# Side-chain substitutions in a minibinder against a bacterial cupin domain-containing protein

The target was a bacterial cupin domain-containing protein.

Target sequence: MEKDLTLPDIILKAEDIEWIPFSLPGWTGTTTAAFPNMNITKAPFIAMAKLAPDAFIQKHYHNIAIESVYVVEGELINNGETLKAGSFLVHGTGVAHGPHTTKTGCTLMFIQYPGVTVEDSVLVE

Starting binder sequence: RERESALAIFALILRLRNGEDSRDEIIEAAAELAEYFRDEAREHGDTSRPYVRFLRRLLRRLRRR

Backbone model:
């Protein structure tokens, strides 16, 4: 049985992206997420999240993954530092980051490689 | 409830990404989860409708072969 579930080229118009209510341990408030490349097994994991002004992501680090975050829209407050749309963060393995908040809401793109598990994220404090 | 639903969806996504399950196994898991959320929406209102819609779209992509 084939284990590689790679699909043909994926082109998603903004209005066709499926956003679902979404949270992980350490997240509170109102968040939704989308997973545009979830079916590509040998590529970095990409997720998008929309954080409402009440959203909070607790300080954490990753055991395996290197995580990049791009601020698509709005602003992200990372450990008290405001990062406008266009800002880019890279968090190395084992490097704690967050907490993440936003005053007005934001849209983020997360890129993780290689480990993608719930247990890879370890909460701090 | 919403966090548990989100974790179930995320676990399915991770199974799909890890490549350890066959296409048929993923299709079966997604279909079972979609049925679960459909029943939840019927009994408890429409809070599970986004998850049903997400899973139906995923199933269409997986089954087109």
């Amino acid at each position: 049985m084939e284990k590689d579930l790679t699909l043909p080229d994926i082109i998603l118009k903004a209005e066709d992206i499926e956003w679902i209510p979404f949270s992980l341990p350490g997240w509170t408030g109102t968040t939704t997420a989308a997973f545009p490349n979830m079916n590509i097994t040998k590529a970095p994991f990409i997720a998008m999240a929309k954080l409402a002004p009440d959203a909070f992501i607790q300080k954490h680090y990753h055991n395996i993954a290197i995580e990049s975050v791009y601020v698509v829209e709005g602003e992200l407050i990372n450990n008290g530092e405001t990062l406008k749309a266009g800002s880019f963060l890279v968090h190395g393995t084992g490097v704690a980051h967050g907490p993440h908040t936003t005053k007005t809401g934001c849209t983020l793109m997360f890129i993780q490689y290689p480990g993608v598990t719930v247990e890879d994220s370890v909460l701090v404090e | 409830r919403e966090r548990e639903s989100a974790l179930a969806i995320f676990a399915l996504i991770l199974r799909l990404r890890n490549g350890e399950d066959s296409r048929d196994e993923i299709i079966e898991a997604a279909a079972e989860l979609a049925e679960y959320f459909r029943d939840e929406a019927r009994e408890h209102g429409d809070t599970s409708r986004p998850y049903v819609r997400f899973l139906r779209r995923l199933l269409r992509r997986l089954r087109r072969r």

Every structure and binding outcome described here was predicted by computation, and none was measured.

## 1. Ala6Val/Glu20Tyr

In the starting binder, which served as the first template, Ala6 in helix 1 lay against target Phe22, while the loop residue Glu20 had no lasting contact with the target. The variant was predicted to bind worse and was set aside. It could not be placed reliably on the target, so no new contacts could be assigned. Branched valine may have crowded Phe22, although its effect could not be separated from that of the tyrosine.

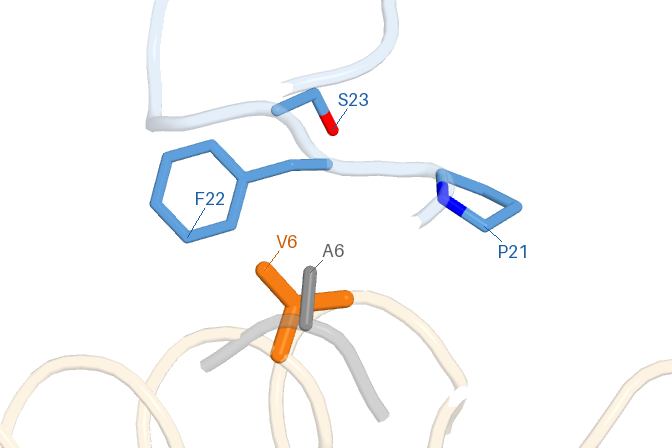
Ala6Val beside target Pro21, Phe22 and Ser23, with the old side chain in gray, the new one in orange and target residues in blue. Only one of the repeated predictions is pictured each time, with dashes for its possible hydrogen bonds; the text goes by what most predictions agree on, which may be fewer bonds.

## 2. Ala6Ser

The same alanine, next to target Phe22, was replaced by serine alone. This variant was predicted to bind far better and became the template. Ser6 kept the Phe22 contact, also touched target Ser23 and formed a hydrogen bond to its backbone. Elsewhere, binder Arg53 settled against target Glu18. Serine adds only a hydroxyl to alanine, which probably let it reach a backbone partner without crowding the site.

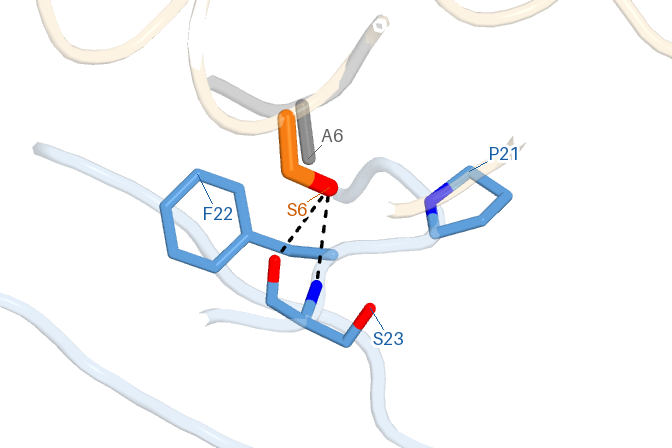
Ala6Ser with target Pro21, Phe22 and Ser23.

## 3. Arg3Leu

Binder Arg3, in helix 1, rested on target Leu24 and Pro25 and made hydrogen bonds to the backbone of Leu24 and Trp27. With leucine, predicted binding was about the same, and the template was kept. Leu3 touched only Leu24, while binder Phe10 gained contact with target Val116. The arginine's hydrogen bonds apparently added little, perhaps because water competes for such bonds near a helix end.

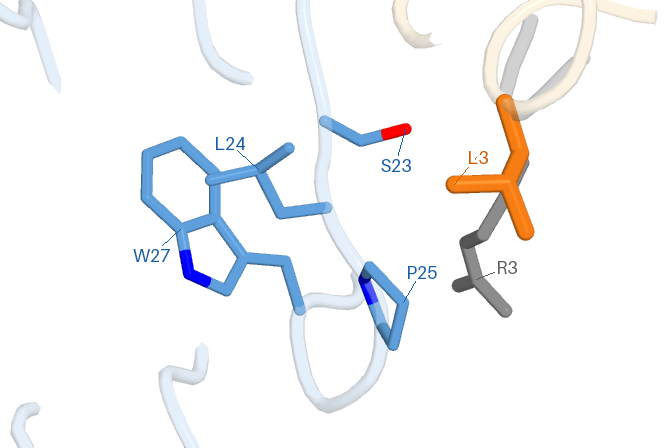
Arg3Leu with target Ser23, Leu24, Pro25 and Trp27.

## 4. Leu7Lys/Phe54Tyr

Binder Leu7, in helix 1, only grazed target Leu24, Pro25 and Val118, whereas Phe54, in helix 3, sat among target Glu18, Ile20, Phe35 and Met38. The pair was predicted to bind far worse and was dropped.

Lys7 found no consistent partner, and Tyr54 lost Phe35 and Met38. Binder Glu2 gained a hydrogen bond to the backbone of target Phe22, but Arg53 lost its packing against target Glu18 and Arg57 its bond to the backbone of target Asp16. The tyrosine hydroxyl may have been ill suited to a largely nonpolar patch, though the lysine could also have contributed.

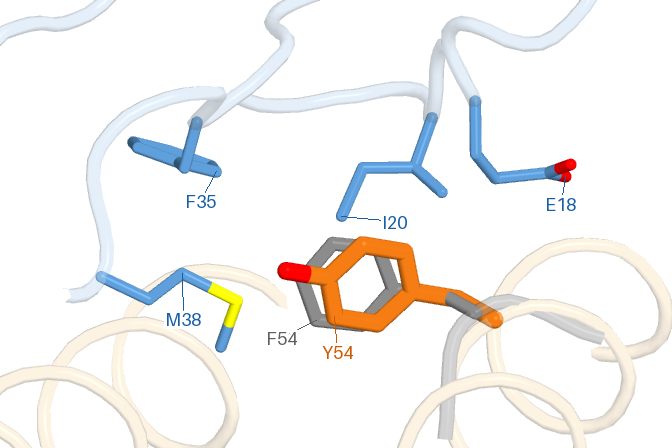
Phe54Tyr with target Glu18, Ile20, Phe35 and Met38.

## 5. Ile26Ser

Binder Ile26 lay in helix 2 and made no persistent contact with the target. The serine variant was predicted to bind better and was adopted as the template. Ser26 did not engage the target either. Binder Arg61 gained a hydrogen bond to the backbone of target Pro36, while Arg57 lost its bond to target Asp16. A small shift of the helices was conceivable, but the contacts did not clearly explain the gain.

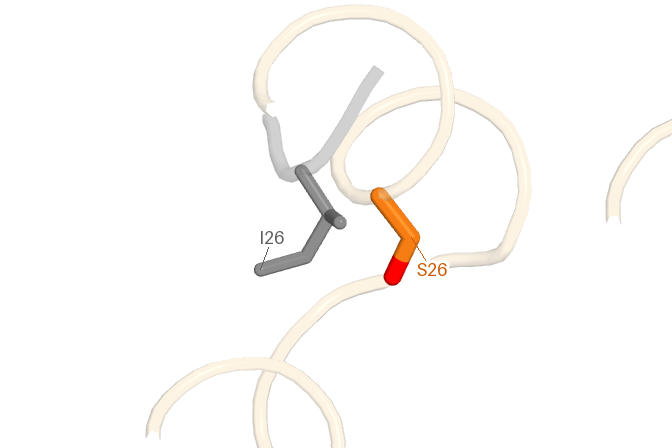
Ile26Ser, with no target residue near enough to be drawn.

## 6. Glu2Leu/Arg53Phe

Binder Glu2, at the start of helix 1, touched target Pro21, and Arg53, in helix 3, lay against target Glu18 in a salt bridge. Predicted binding worsened, and the template stood. Leu2 spread across target Pro21, Phe22 and Ser23, whereas Phe53 scarcely reached Glu18. Binder Leu14 and Asn18 gained contacts with target Phe45 and Val116, respectively, so added contacts were no guarantee of improvement. Exchanging charged residues for hydrophobic ones may have been costly, but neither substitution could be singled out.

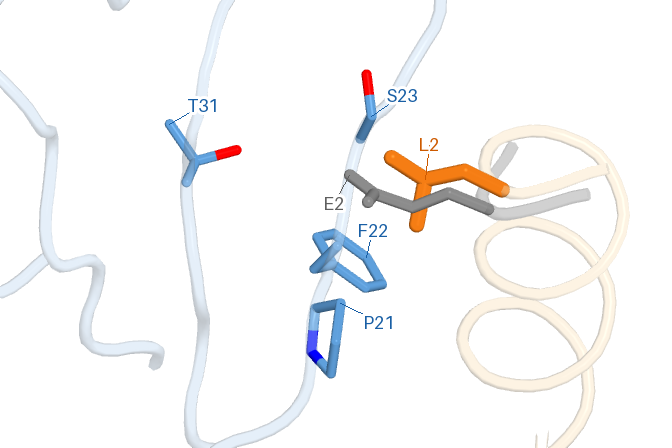
Glu2Leu with target Pro21, Phe22, Ser23 and Thr31.

## 7. Asn18Val/Leu58Ile

Binder Asn18, in helix 1, had no regular partner on the target, and Leu58, in helix 3, leaned on target Met38. The variant was predicted to bind worse and was not retained. Val18 stayed out of contact and Ile58 still met Met38. Binder Arg57 regained its bond to target Asp16, and Arg61 reached target Ile10. These contacts did not account for the decline. Both new residues branch at the beta carbon, which may have made the helices less stable.

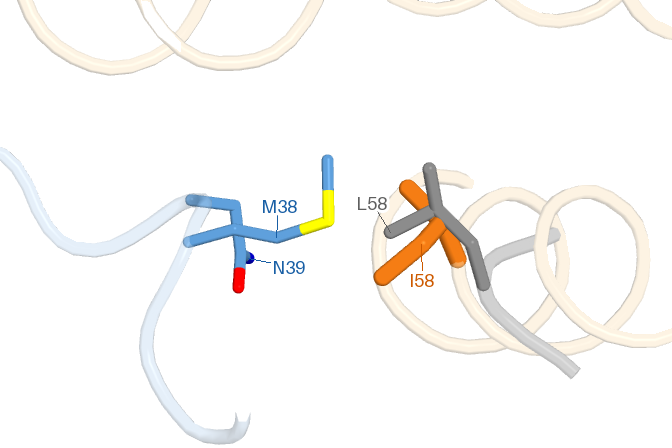
Leu58Ile with target Met38 and Asn39.

## 8. Ser6Lys

Binder Ser6 fitted against target Phe22 and Ser23 and was hydrogen-bonded to the Ser23 backbone. With lysine in its place, the design was predicted to bind far worse, so serine stayed. No dependable bound arrangement emerged. Because this substitution was made alone, it showed how sensitive position 6 was, most likely because a long, charged side chain could not fit where the helix closely approached the target loop.

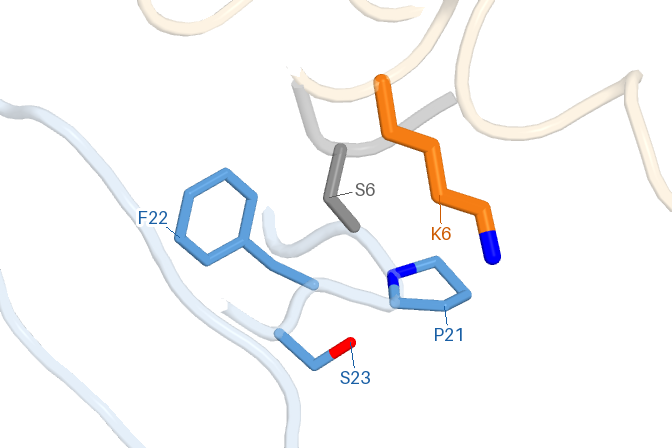
Ser6Lys with target Pro21, Phe22 and Ser23.

## 9. Arg53Lys

Lysine replaced binder Arg53, which lay alongside target Glu18 and paired with its charge. Predicted binding was essentially unchanged, and the template kept arginine. Lys53 reproduced both the packing and the salt bridge, suggesting that either long, positive side chain could serve here.

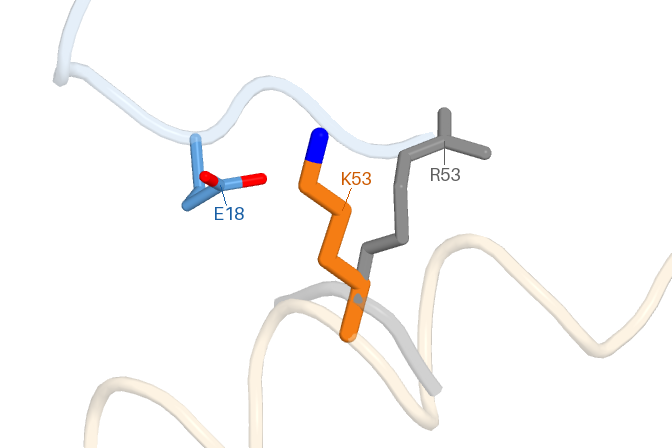
Arg53Lys with target Glu18.

## 10. Phe54Met

Binder Phe54, whose ring contacted target Glu18, Ile20, Phe35 and Met38, was changed to methionine. The variant was predicted to bind worse and was discarded.

Met54 held the other partners but lost Phe35. Binder Arg17 also lost contact with target Met38 and its hydrogen bonds to the backbone of Asn37 and Ile40, although binder Glu2, Ile13 and Pro50 picked up contacts. Hydrophobicity alone thus seemed insufficient. The rigid ring probably filled this patch better and helped to seat helix 1 as well.

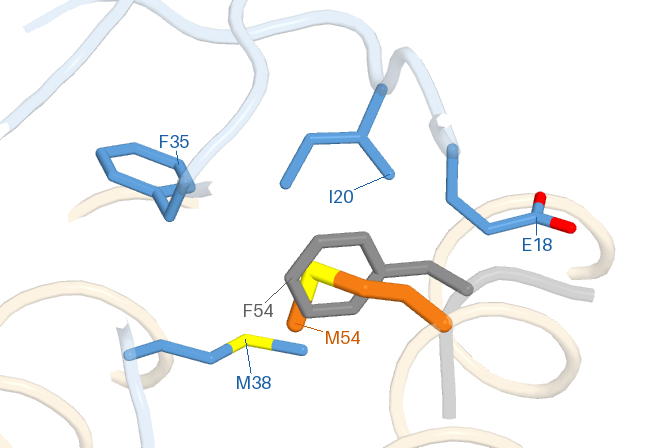
Phe54Met with target Glu18, Ile20, Phe35 and Met38.

## 11. Ser6Asp/Ile13Leu

Both substitutions fell in binder helix 1, where Ser6 engaged target Phe22 and Ser23, and Ile13 touched target Phe35 and Met38. Binding was predicted to be far worse, leaving the template in place. The binder's position was too uncertain for contacts to be read. Burying aspartate's charge near backbone carbonyls would plausibly be unfavorable, but the altered shape at position 13 may have mattered too.

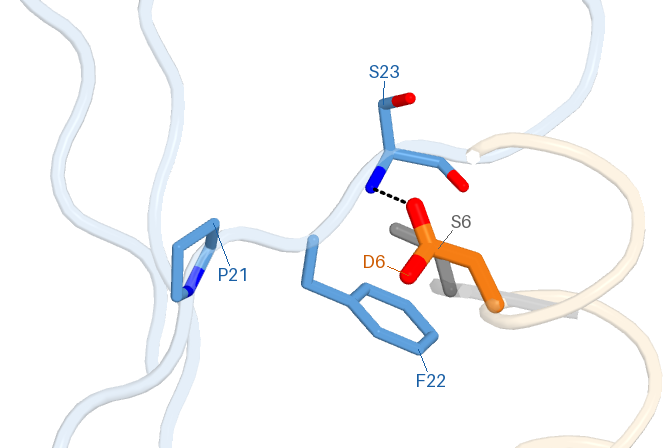
Ser6Asp with target Pro21, Phe22 and Ser23.

## 12. Arg57Gln/Leu58Phe

In binder helix 3, Arg57 lay against target Asp16 and Glu18, forming a salt bridge with the latter, and Leu58 touched target Met38. The variant was predicted to bind better, and both substitutions entered the template.

Gln57 gave up the salt bridge but stayed against Glu18 and hydrogen-bonded to the Asp16 backbone, while Phe58 rested on Met38. In helix 1, Phe10 gained contact with target Phe35, Leu14 with target Phe45, and Asn18 bonded to the backbone of target Val116. Aromatic rings often pack well against methionine, and the whole binder may have seated more snugly, but the gain could be credited only to the pair.

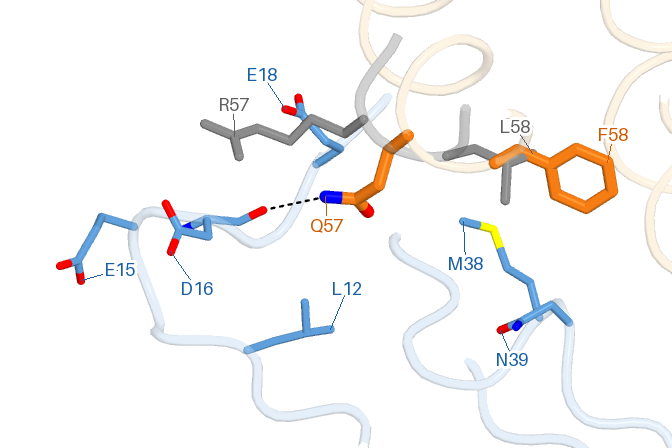
Arg57Gln/Leu58Phe with nearby target residues, including Asp16, Glu18, Met38 and Asn39.

## 13. Glu2Tyr/Phe54Gln

Binder Glu2 now touched target Pro21 and Ser23, and Phe54 still covered target Glu18, Ile20, Phe35 and Met38. This combination was predicted to bind far worse and was not carried forward. Tyr2 added contact with target Phe22 and a hydrogen bond to the backbone of Thr31, and binder Arg53, Gln57 and Phe58 also gained contacts. Gln54, however, kept only Ile20 and Met38. A polar amide in place of the ring was the likelier cause, given the earlier methionine result, although the tyrosine was not tested separately.

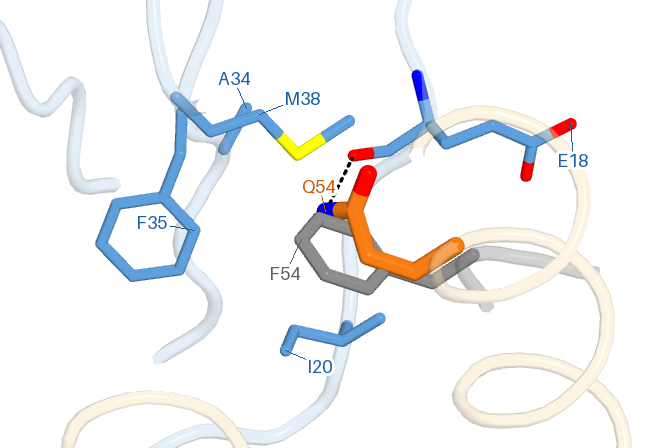
Phe54Gln with target Glu18, Ile20, Ala34, Phe35 and Met38.

## 14. Arg17Gln/Leu62Ile

Binder Arg17, in helix 1, hydrogen-bonded to the backbone of target Asn37, Ile40, Ala43 and Pro44 and lay against Met38 and Phe45. Binder Leu62, in helix 3, merely brushed target Asn39. The variant was predicted to bind worse, and the template was retained.

Gln17 bonded to target Asn37 and Ile40 and, through its own backbone, to Lys42, but lost the arginine's other partners. Ile62 remained marginal, and contacts shifted around binder Phe10 and Leu14. Glutamine probably lacked the reach and the hydrogen-bond donors with which arginine spanned this loop.

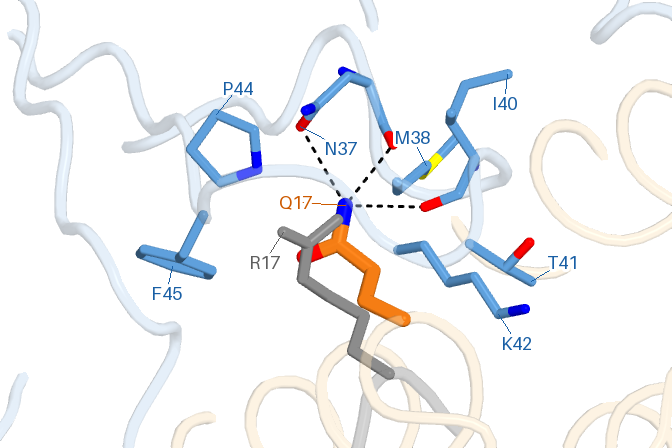
Arg17Gln with target residues including Asn37, Met38, Ile40, Lys42, Pro44 and Phe45.

## 15. Thr47Pro

Binder Thr47, in the loop before helix 3, had no sustained contact with the target. The proline variant was predicted to bind about as well as the template and was not adopted. Pro47 likewise stayed clear of the target, and the loop apparently tolerated its more restricted backbone.

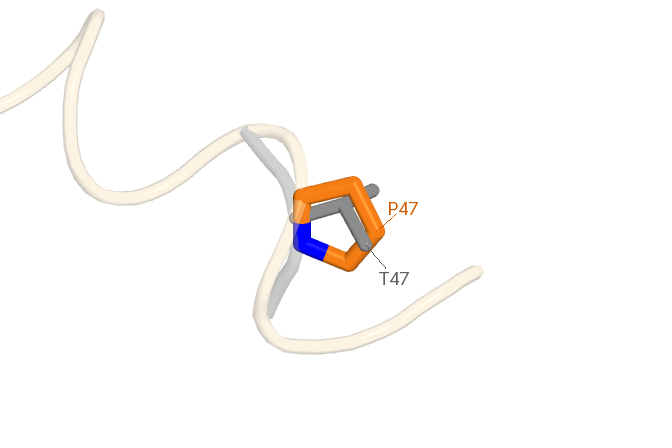
Thr47Pro, with no target residue close enough to appear.

## 16. Leu16Gln/Phe54Tyr

Binder Leu16, in helix 1, touched target Asn39, while Phe54 occupied its site on target Glu18, Ile20, Phe35 and Met38. The prediction was for far worse binding, and neither substitution was kept. Gln16 made only glancing contact with target Met38, Asn39 and Thr41. Tyr54 retained Phe35 and Met38 this time but lost Glu18, and binder Arg17 lost its bond to target Pro44. Both Tyr54 variants had now fared badly with different contacts, consistent with a cost for burying the hydroxyl, though each also replaced a leucine.

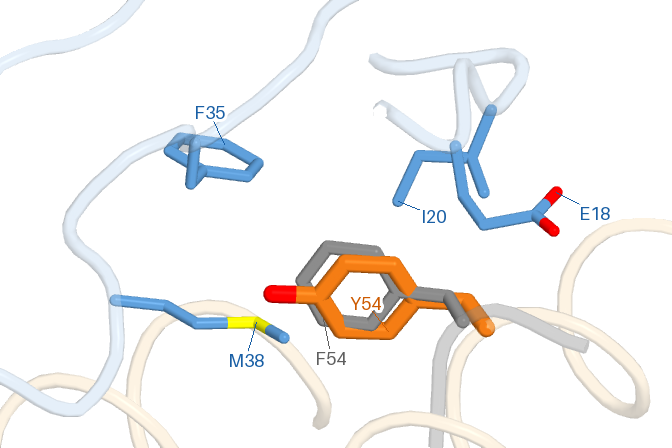
Phe54Tyr amid target Glu18, Ile20, Phe35 and Met38.

## 17. Arg53Tyr

Tyrosine replaced binder Arg53, the salt-bridge partner of target Glu18. Predicted binding hardly differed, and the template was left as it was. Tyr53 only skimmed Glu18, so the salt bridge appeared dispensable. In hindsight, its loss alone was unlikely to explain the outcome of Glu2Leu/Arg53Phe.

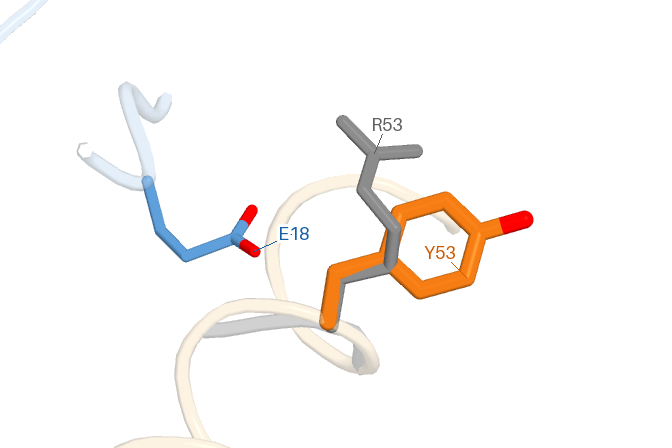
Arg53Tyr with target Glu18.

## 18. Tyr51His/Phe58Trp

In binder helix 3, Tyr51 lay over target Ile20 and Pro21 and hydrogen-bonded to the Pro21 backbone, and Phe58 contacted target Met38. The variant was predicted to bind far worse and was set aside. His51 and Trp58 preserved these interactions. Binder Phe10 lost target Phe35, while Glu2 gained a bond to the backbone of target Phe22. Such modest changes did not explain so large a decline. The smaller, more polar histidine may have covered the surface less well, or the bulky tryptophan may have disturbed the fit.

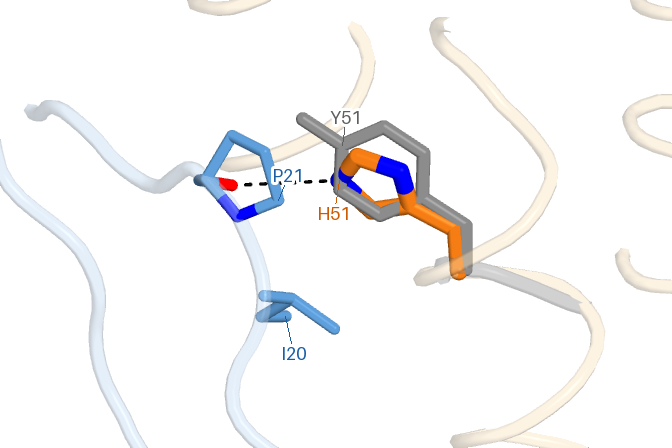
Tyr51His with target Ile20 and Pro21.

## The final design and the preferences of the target

The best design was variant 12, which carried Ala6Ser/Ile26Ser/Arg57Gln/Leu58Phe. It was predicted to bind far better than the starting binder, and its interface was modelled with confidence.

Final binder sequence: RERESSLAIFALILRLRNGEDSRDESIEAAAELAEYFRDEAREHGDTSRPYVRFLRQFLRRLRRR

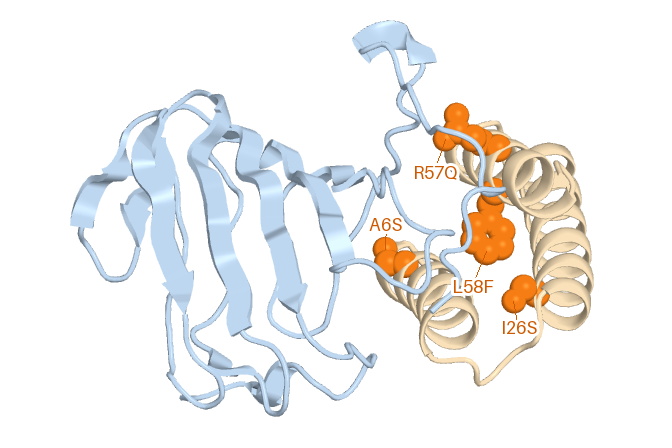
The final complex, with the target in pale blue, the binder in pale orange and side chains that differ from the start as orange spheres.

The predictions favored a hydrophobic face on helices 1 and 3, combined with hydrogen bonds to the target's backbone. Binder Ile9, Phe10, Ile13, Leu14, Tyr51, Phe54 and Phe58 covered a surface that included target Ile20, Pro21, Phe22, Phe35, Met38, Phe45 and Val118, although positions 9, 10 and 14 were never varied. The clearest preferences were for a small hydrogen-bonding serine at binder position 6 and for phenylalanine at 54. Paired substitutions gave more tentative support to arginine at 17, tyrosine at 51, and glutamine at 57 together with phenylalanine at 58. Serine at 26 was favored without an evident explanation, and positions 3, 47 and 53 tolerated the single substitutions tried.

The predictions argued against lysine at position 6 and methionine at 54 and, less directly, against branched or acidic residues at 6 and polar groups at 54. Salt bridges to target Glu18 seemed to matter little, and added contacts at the edge did not rescue variants that had lost the phenyl ring at 54.